# Designing a minibinder for a Trebouxiophyceae HIG1 domain-containing protein

The target is a HIG1 domain-containing protein from Trebouxiophyceae.

Target sequence: MSKEKSLDELRKKTQEDCVHQSIVTGGKAAAWALATAGTVVFLANQYLPTFRKSLGVSGKTALIVTPAFGMYFLQAELTMNECARKRKWTLHDAQH

Starting binder sequence: SLKEKIEEIIIKTIIILILWHLIQKYWINDIIDNADDDNGDIVYIVVVILLIMHAITHILIIRFAIKQIKLEIELEEEEEELEKKKQ

Co-folded model of the target and the binder:
Amino acid sequence: MSKEKSLDELRKKTQEDCVHQSIVTGGKAAAWALATAGTVVFLANQYLPTFRKSLGVSGKTALIVTPAFGMYFLQAELTMNECARKRKWTLHDAQH
Amino acid sequence: SLKEKIEEIIIKTIIILILWHLIQKYWINDIIDNADDDNGDIVYIVVVILLIMHAITHILIIRFAIKQIKLEIELEEEEEELEKKKQ
Repeated sequence: MSKEKSLDELRKKTQEDCVHQSIVTGGKAAAWALATAGTVVFLANQYLPTFRKSLGVSGKTALIVTPAFGMYFLQAELTMNECARKRKWTLHDAQH
Repeated sequence: SLKEKIEEIIIKTIIILILWHLIQKYWINDIIDNADDDNGDIVYIVVVILLIMHAITHILIIRFAIKQIKLEIELEEEEEELEKKKQ
């Protein structure tokens, strides 16, 4: 396999690794956000009768899921930025 | 090719935005439909918070799509630079 073909495969593989890492870290952040928001909603449901009476399942679900969905994309973007920076360093080193 | 990869990102992003918008619309409509006169104040506050959060999530989805597109463009620029160095 030529050096040129091997380097091209490295470029594509490192980009795929950055995307995969972004999905994994985004998923971890979403899981933490679900646990946090779920705990807050659970406590509000237990100790705030007005909250318990006023919101049904849809309202409580929206308050938990919406921040988790946002945290997924926020963390995924941050990880993508960091990984893209490291990817350029890896490709530079491989050329020398 | 670069054009095909960018189109894939845009299509996936549009699908996510549409599905997410429909889910949020369903949740907000259901909250409003089940509101009583006795709980109107707290329902209003929750709906306002959810609308703000909804707007933020759309911005975050779009930002992530832009970052993916930037990485694809950077890959194409790197390939062009390497071909110039061979000459």

All structures and binding effects described here, however plausible, are computed rather than measured.

## Candidate 1

The binder changes are tryptophan 27 to leucine and valine 43 to alanine. Trp27, in the first helix, covers target Ser58, Thr61, Ala62 and Val65, while Val43 grazes target Ser54.

The prediction is reduced binding, so the starting sequence remains the working design. Leu27 loses target Thr61 and Val65, and Ala43 makes no lasting contact. Leucine is probably too small to replace the broad indole ring.

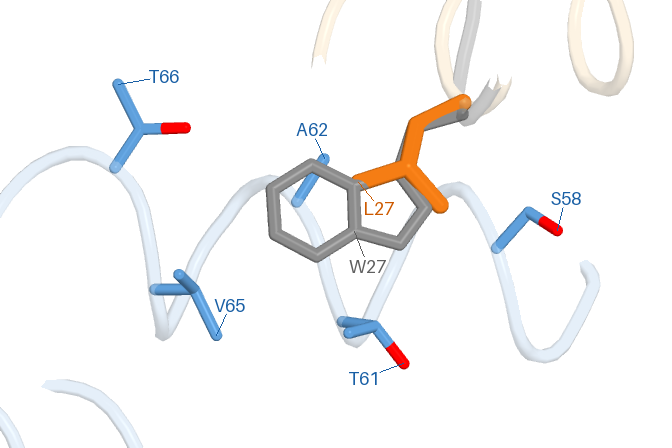
Tryptophan 27 to leucine beside target Ser58, Thr61, Ala62 and Val65, with the old side chain gray, the new one orange and target residues blue. Throughout, dashed lines are the polar contacts of just the one model drawn; the text goes by what most predictions agree on, which may be fewer bonds.

## Candidate 2

This candidate changes tyrosine 26 to lysine, tryptophan 27 to glutamate, lysine 67 to arginine and glutamate 72 to aspartate. Tyr26 skims target Ser58 beside the Trp27 patch. In the second helix, Lys67 meets target Glu77 and Asn81, and Glu72 hydrogen-bonds to target Gln15.

It is predicted to bind far less tightly than the working design. Arg67 hydrogen-bonds to target Asn81, but Asp72 loses its bond and Glu27 retains only target Ala62. A charge on this uncharged patch is plausibly costly.

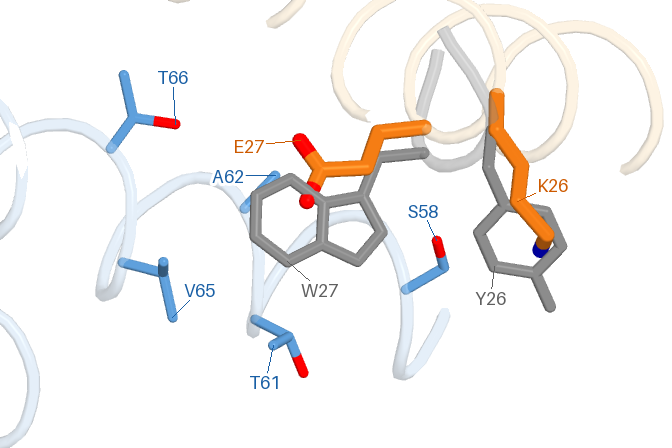
Tryptophan 27 to glutamate and tyrosine 26 to lysine, near target Ser58, Ala62 and Val65.

## Candidate 3

The changes are leucine 50 to methionine and glutamate 78 to lysine. Leu50 rests on target Ala62 and Leu63; Glu78 forms a salt bridge with target Arg87.

Set against the working design, its predicted binding is greatly inferior. Met50 keeps the same partners, whereas Lys78 loses the bridge. A positive charge near target Arg11 and Arg87 is the likelier cause.

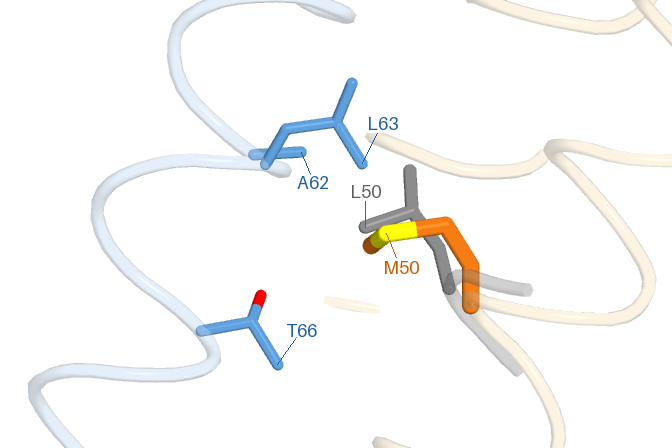
Leucine 50 to methionine, beside target Ala62, Leu63 and Thr66.

## Candidate 4

Here isoleucine 42 goes to alanine, leucine 60 to glycine, glutamine 68 to histidine and leucine 71 to alanine. Ile42 contacts target Thr50 and Phe51, and Leu60 target Gly70 and Leu74. Leu71 packs against target Met80, which Gln68 only brushes.

These changes lower the predicted affinity. His68 reaches target Val19, but the shortened residues give up their packing. Glycine may also loosen the helix.

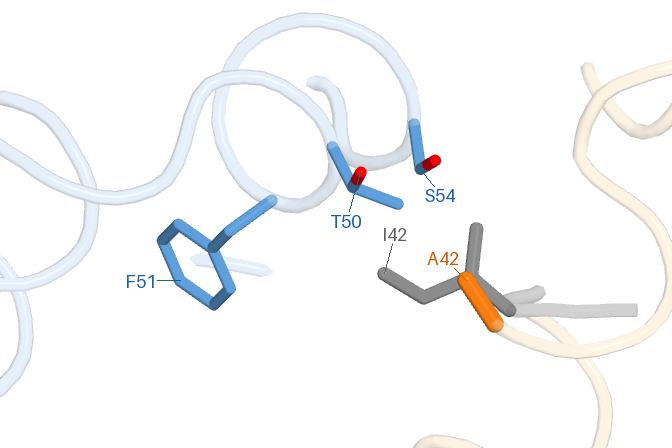
Isoleucine 42 to alanine, near target Thr50, Phe51 and Ser54.

## Candidate 5

Glutamine 24 goes to glutamate, glutamate 72 to glycine, glutamate 74 to valine and glutamate 78 to aspartate. The original residues bond to target Thr66, Gln15, Lys88 and Arg87, respectively.

The combination is expected to be detrimental to binding. All these hydrogen bonds and salt bridges disappear, so no single loss can be blamed.

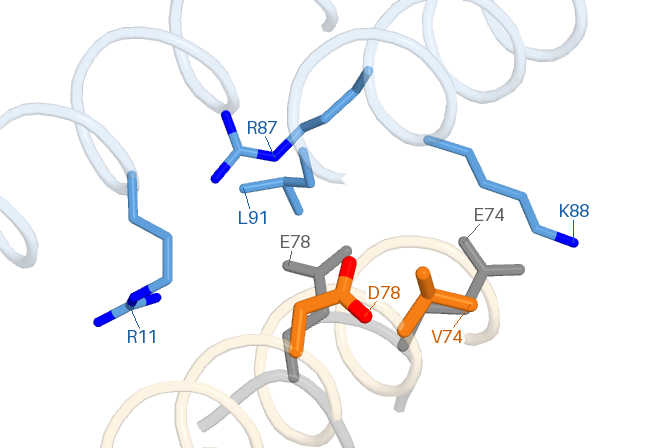
Glutamate 78 to aspartate and glutamate 74 to valine, near target Arg87 and Lys88.

## Candidate 6

The changes are isoleucine 42 to phenylalanine, phenylalanine 64 to tyrosine, lysine 67 to arginine and leucine 82 to glutamate. Ile42 sits on target Thr50 and Phe51, and Phe64 on target Phe73, Ala76, Glu77 and Met80. Lys67 meets target Glu77 and Asn81; Leu82 grazes target Arg11 and Gln95.

The prediction is enhanced binding, and this becomes the working design. Phe42 extends its packing to target Ser54 and Leu55. Tyr64 and Arg67 hydrogen-bond to target Ser22 and Asn81, respectively, and Glu82 forms a salt bridge with target Arg11. Any of these could contribute.

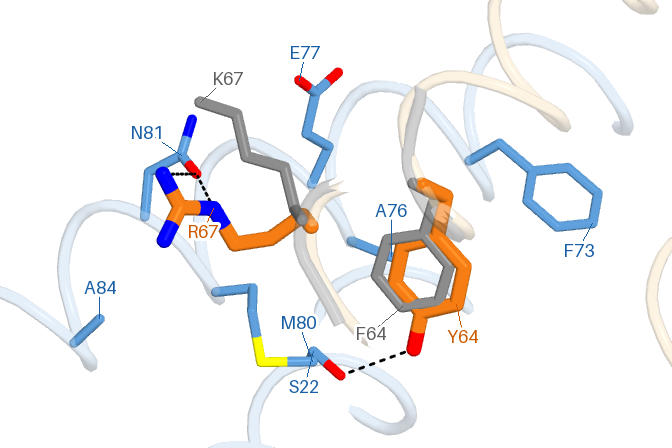
Phenylalanine 64 to tyrosine and lysine 67 to arginine, among target Ser22, Phe73, Met80 and Asn81.

## Candidate 7

Tyrosine 64 returns to phenylalanine, and lysine 86 goes to asparagine. Tyr64 bonds to target Ser22, and Lys86 pairs with target Glu4.

The candidate is predicted to bind about as tightly as the working design, which is retained. Phe64 keeps the ring packing, and Asn86 hydrogen-bonds to target Glu4. The tyrosine hydroxyl therefore seems dispensable.

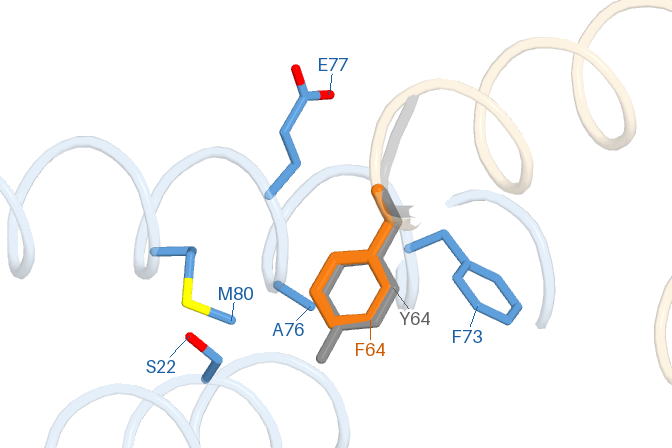
Tyrosine 64 to phenylalanine, beside target Ser22, Phe73 and Met80.

## Candidate 8

The changes are leucine 71 to methionine and glutamate 79 to leucine. Leu71 now lies against target Gln15, while Glu79 sits near the like-charged target Asp8.

Against the working design, predicted binding is superior, and both changes are carried forward. Flexible Met71 spans target Gln15, Met80 and Ala84, and Leu79 packs on target Asp8 and Lys12. Wider packing, relief of repulsion or both could explain the gain.

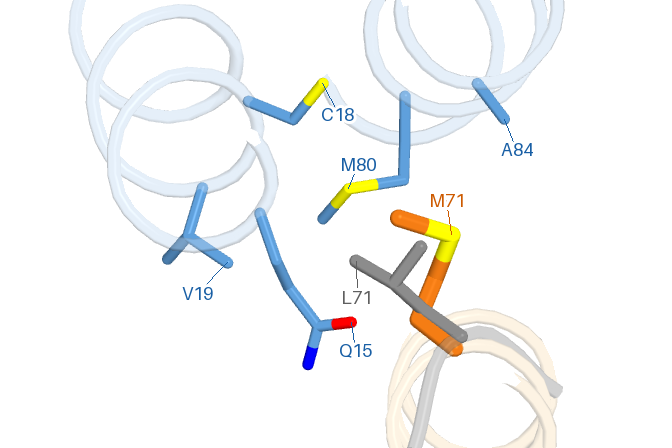
Leucine 71 to methionine, among target Gln15, Met80 and Ala84.

## Candidate 9

Valine 46 goes to glycine, leucine 50 to proline, histidine 54 to tyrosine and glutamate 78 to aspartate. Val46 contacts target Leu55, Leu50 covers target Ala62 and Leu63, and His54 skims target Thr66. Glu78 engages target Arg11 and Arg87.

These changes sharply decrease the predicted affinity. Tyr54 packs on target Thr66, but positions 46 and 50 nearly lose contact and Asp78 drops the salt bridge. Glycine and proline probably also destabilize the helix.

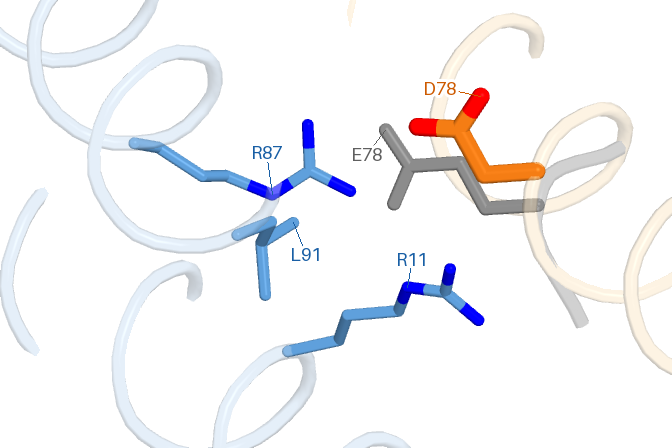
Glutamate 78 to aspartate, near target Arg11, Arg87 and Leu91.

## Candidate 10

The changes are glutamine 24 to phenylalanine and lysine 85 to histidine. Gln24 hydrogen-bonds to target Thr66; Lys85 has no stable partner.

The pair is expected to be neutral for binding and is not adopted. Phe24 only brushes target Thr66, and His85 remains unengaged. The hydrogen bond may matter little, or be offset by new packing of binder Thr57 on target Phe69 and Gly70.

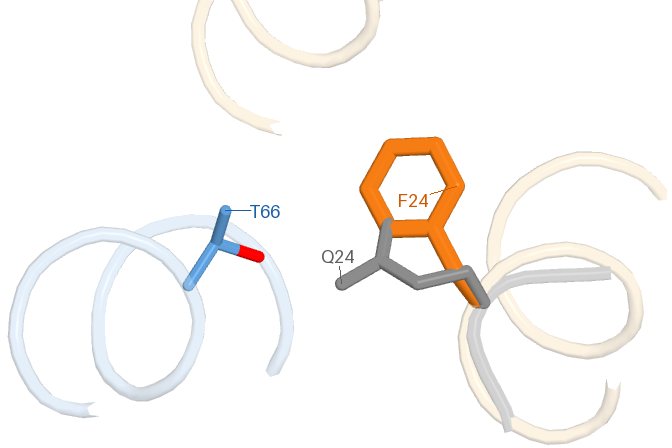
Glutamine 24 to phenylalanine, beside target Thr66.

## Candidate 11

Phenylalanine 42 goes to lysine, leucine 60 to glutamate, isoleucine 61 to asparagine and leucine 75 to phenylalanine. Phe42 covers the patch around target Phe51. Leu60 and Ile61 pack against target Phe69, Gly70, Phe73 and Leu74, and Leu75 against target Arg11, Lys12 and Gln15.

The prediction is greatly reduced binding. No reliable bound arrangement emerges, so the new contacts are unknown. Polar groups facing hydrophobic patches are a plausible cause.

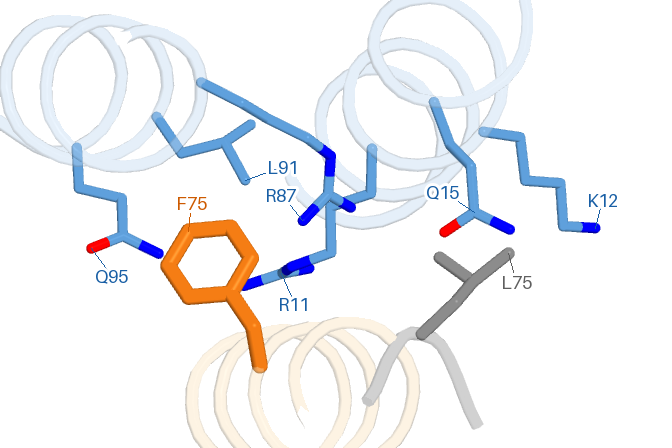
Leucine 75 to phenylalanine, laid onto the earlier design's pose near target Arg11, Lys12 and Gln15.

## Candidate 12

Isoleucine 11 goes to threonine, glutamine 24 to phenylalanine, leucine 79 to glutamate and glutamate 80 to lysine. Gln24 bonds to target Thr66, and Leu79 contacts target Asp8 and Lys12. The others have no steady partners.

This candidate is modelled as binding about as tightly as the working design, which stands. Phe24 again loses the bond, and Glu79 again approaches target Asp8. Tolerance of that reversal suggests that Met71 matters more than Leu79 in candidate 8.

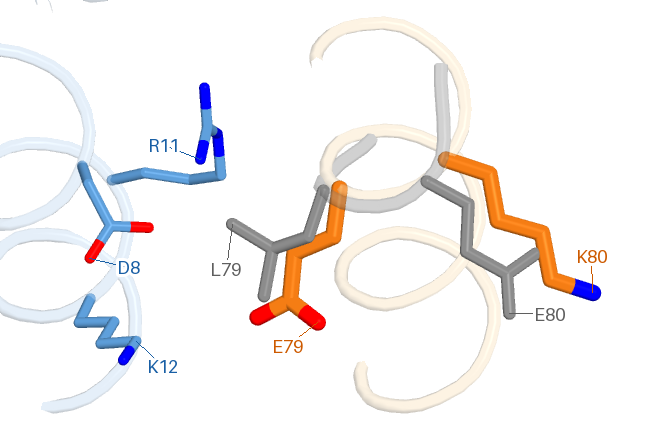
Leucine 79 to glutamate and glutamate 80 to lysine, near target Asp8, Arg11 and Lys12.

## Candidate 13

The changes are tryptophan 27 to tyrosine, phenylalanine 42 to tryptophan, leucine 60 to isoleucine and glutamate 78 to aspartate. The original residues occupy the patches around target Ala62, Phe51, Leu74 and Arg87, respectively.

Compared with the working design, predicted binding is far inferior. Asp78 keeps its salt bridge here, but Tyr27 loses target Thr61 and Val65, Trp42 loses target Thr50 and Leu55, and Ile60 trades target Gly70 for Phe73. Shape appears to matter even among chemically similar residues.

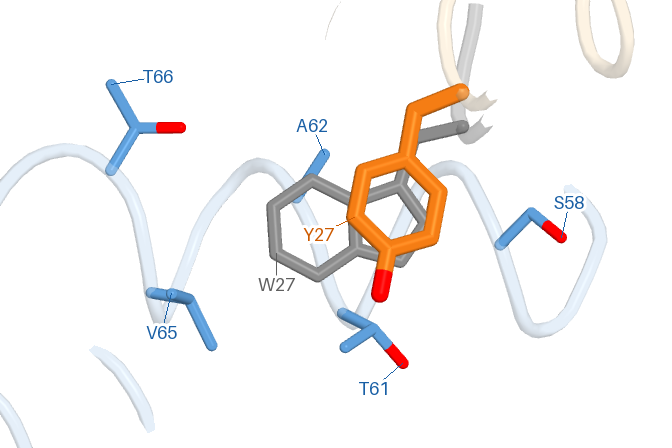
Tryptophan 27 to tyrosine, beside target Ser58, Thr61, Ala62 and Val65.

## Candidate 14

Isoleucine 31 goes to leucine and glutamate 78 to glutamine. Ile31 rests on target Gly59; Glu78 packs on target Arg11 and pairs with target Arg87.

The changes decrease the predicted affinity. Leu31 keeps its contact, while Gln78 replaces the salt bridge with a hydrogen bond. Glutamine has glutamate's reach, so the missing charge may be responsible.

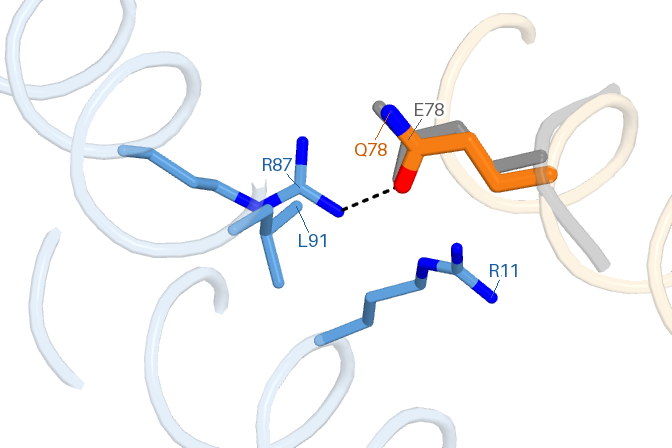
Glutamate 78 to glutamine, near target Arg11 and Arg87.

## Candidate 15

Phenylalanine 42 goes to isoleucine, valine 46 to alanine, leucine 50 to arginine and tyrosine 64 to valine. Phe42, Val46 and Leu50 line the target surface from Thr50 to Leu63, and Tyr64 lies between target Ser22, Phe73 and Met80.

The set is expected to be very detrimental to binding. Ile42 loses target Phe51 and Leu55, Ala46 and Arg50 make only glancing contact, and Val64 loses target Ser22 and Ala76. Thinner hydrophobic packing probably explains the decline.

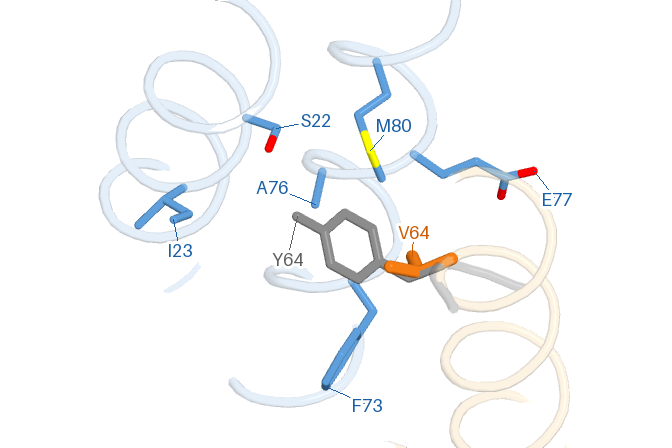
Tyrosine 64 to valine, among target Ser22, Phe73, Ala76 and Met80.

## Candidate 16

The changes are isoleucine 31 to valine and glutamate 82 to tryptophan. Ile31 contacts target Gly59, and Glu82 pairs with target Arg11.

The prediction is reduced binding. Val31 shifts to target Leu55, while Trp82 packs on target Glu4, Leu7 and Asp8 and hydrogen-bonds to the last. These contacts may not repay the lost salt bridge, though position 31 could also contribute.

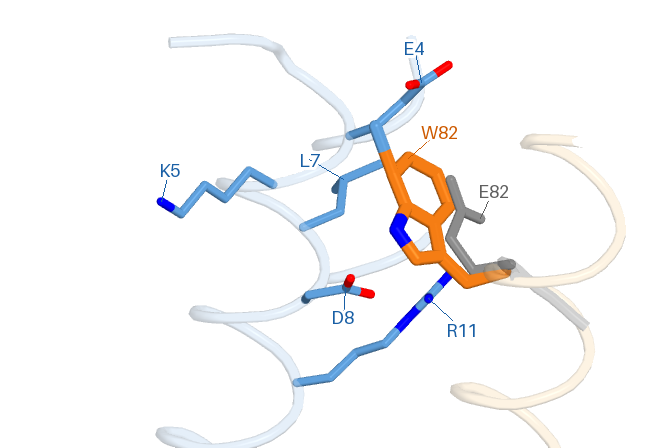
Glutamate 82 to tryptophan, near target Glu4, Leu7, Asp8 and Arg11.

## Candidate 17

Tryptophan 20 goes to tyrosine, tyrosine 64 to tryptophan, glutamate 72 to leucine and lysine 86 to alanine. Trp20 covers target Val65, Thr66 and Phe69, and Tyr64 fills the site beside target Phe73. Glu72 bonds to target Gln15; Lys86 touches target Glu4.

The candidate is predicted to bind less tightly than the working design. Tyr20 retains only target Phe69, and Trp64 only target Phe73, while Leu72 and Ala86 nearly disengage. Tryptophan may be too bulky at position 64.

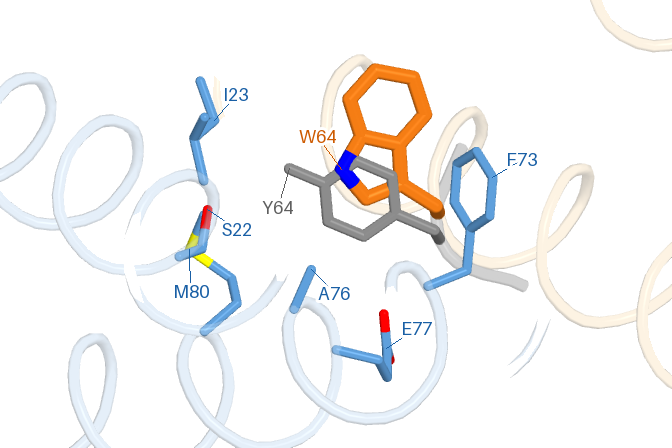
Tyrosine 64 to tryptophan, among target Ser22, Phe73 and Met80.

## Candidate 18

Arginine 67 goes to phenylalanine, leucine 75 to isoleucine, glutamate 78 to serine and leucine 79 to isoleucine. Arg67 bonds to target Asn81 and Glu78 to target Arg87, while the leucines contact the target stretch from Asp8 to Gln15.

Against the working design, predicted binding is much poorer. Phe67 packs on target Met80 and Asn81 without a hydrogen bond, and both isoleucines lose target Lys12. Ser78 bonds to target Arg11, but probably cannot replace the charge pairing.

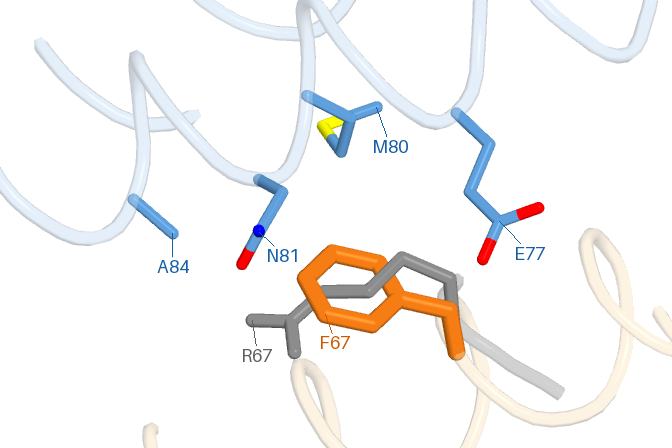
Arginine 67 to phenylalanine, beside target Glu77, Met80 and Asn81.

## Candidate 19

Valine 48 goes to lysine, methionine 53 to leucine, leucine 79 to glutamate and lysine 86 to asparagine. Val48 has no lasting partner, Met53 rests on target Thr66 and Pro67, Leu79 on target Asp8 and Lys12, and Lys86 on target Glu4.

These changes leave the predicted affinity essentially unchanged and are not kept. Lys48 stays unengaged, Leu53 merely grazes target Thr66, Glu79 nears target Asp8, and Asn86 bonds to target Glu4. These positions appear forgiving.

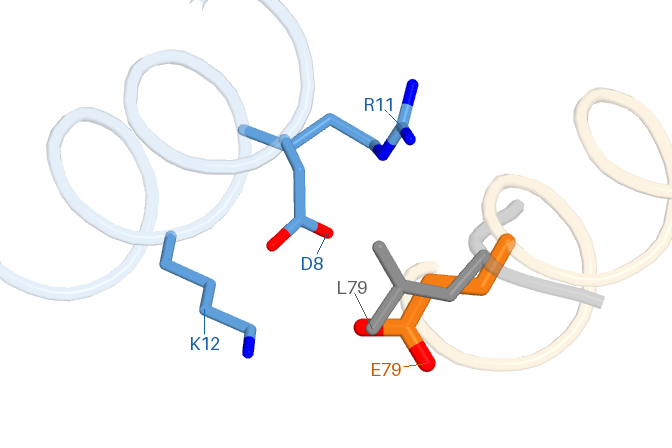
Leucine 79 to glutamate, near target Asp8, Arg11 and Lys12.

## What this target wants from a binder

The best design overall is candidate 8, which carries Phe42, Tyr64, Arg67, Met71, Leu79 and Glu82. It is predicted to bind better than the starting binder, with a confidently modelled interface.

Final sequence: SLKEKIEEIIIKTIIILILWHLIQKYWINDIIDNADDDNGDFVYIVVVILLIMHAITHILIIRYAIRQIKMEIELEEELEEEEKKKQ

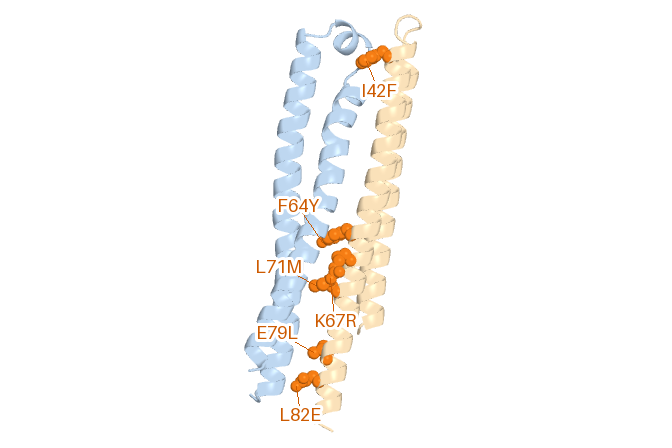
The final complex, with the target pale blue, the binder pale orange and side chains that differ from the start as orange spheres.

Because every candidate combines changes, preferences at single positions are inferences. The predictions favor broad, well-fitted hydrophobic packing. On the binder, that means tryptophans at 20 and 27 over the target stretch from Ser58 to Phe69, phenylalanine at 42 against target Phe51 and Leu55, and aliphatic residues at 46, 50, 60 and 61. Position 64 suits phenylalanine or tyrosine, and methionine at 71 reaches from target Gln15 to Met80 and Ala84.

Among polar contacts, the predictions favor glutamates at binder positions 78 and 82, facing target Arg87 and Arg11. Every candidate that replaces Glu78 fares worse. Arg67, bonded to target Asn81, is a reasonable companion, while binder positions 24, 53, 79 and 86 tolerate the alternatives seen in the neutral candidates.

The predictions argue against shrinking or charging the hydrophobic anchors, enlarging positions 42 or 64 to tryptophan, putting glycine or proline in the second helix, and removing negative charge opposite the target's arginines.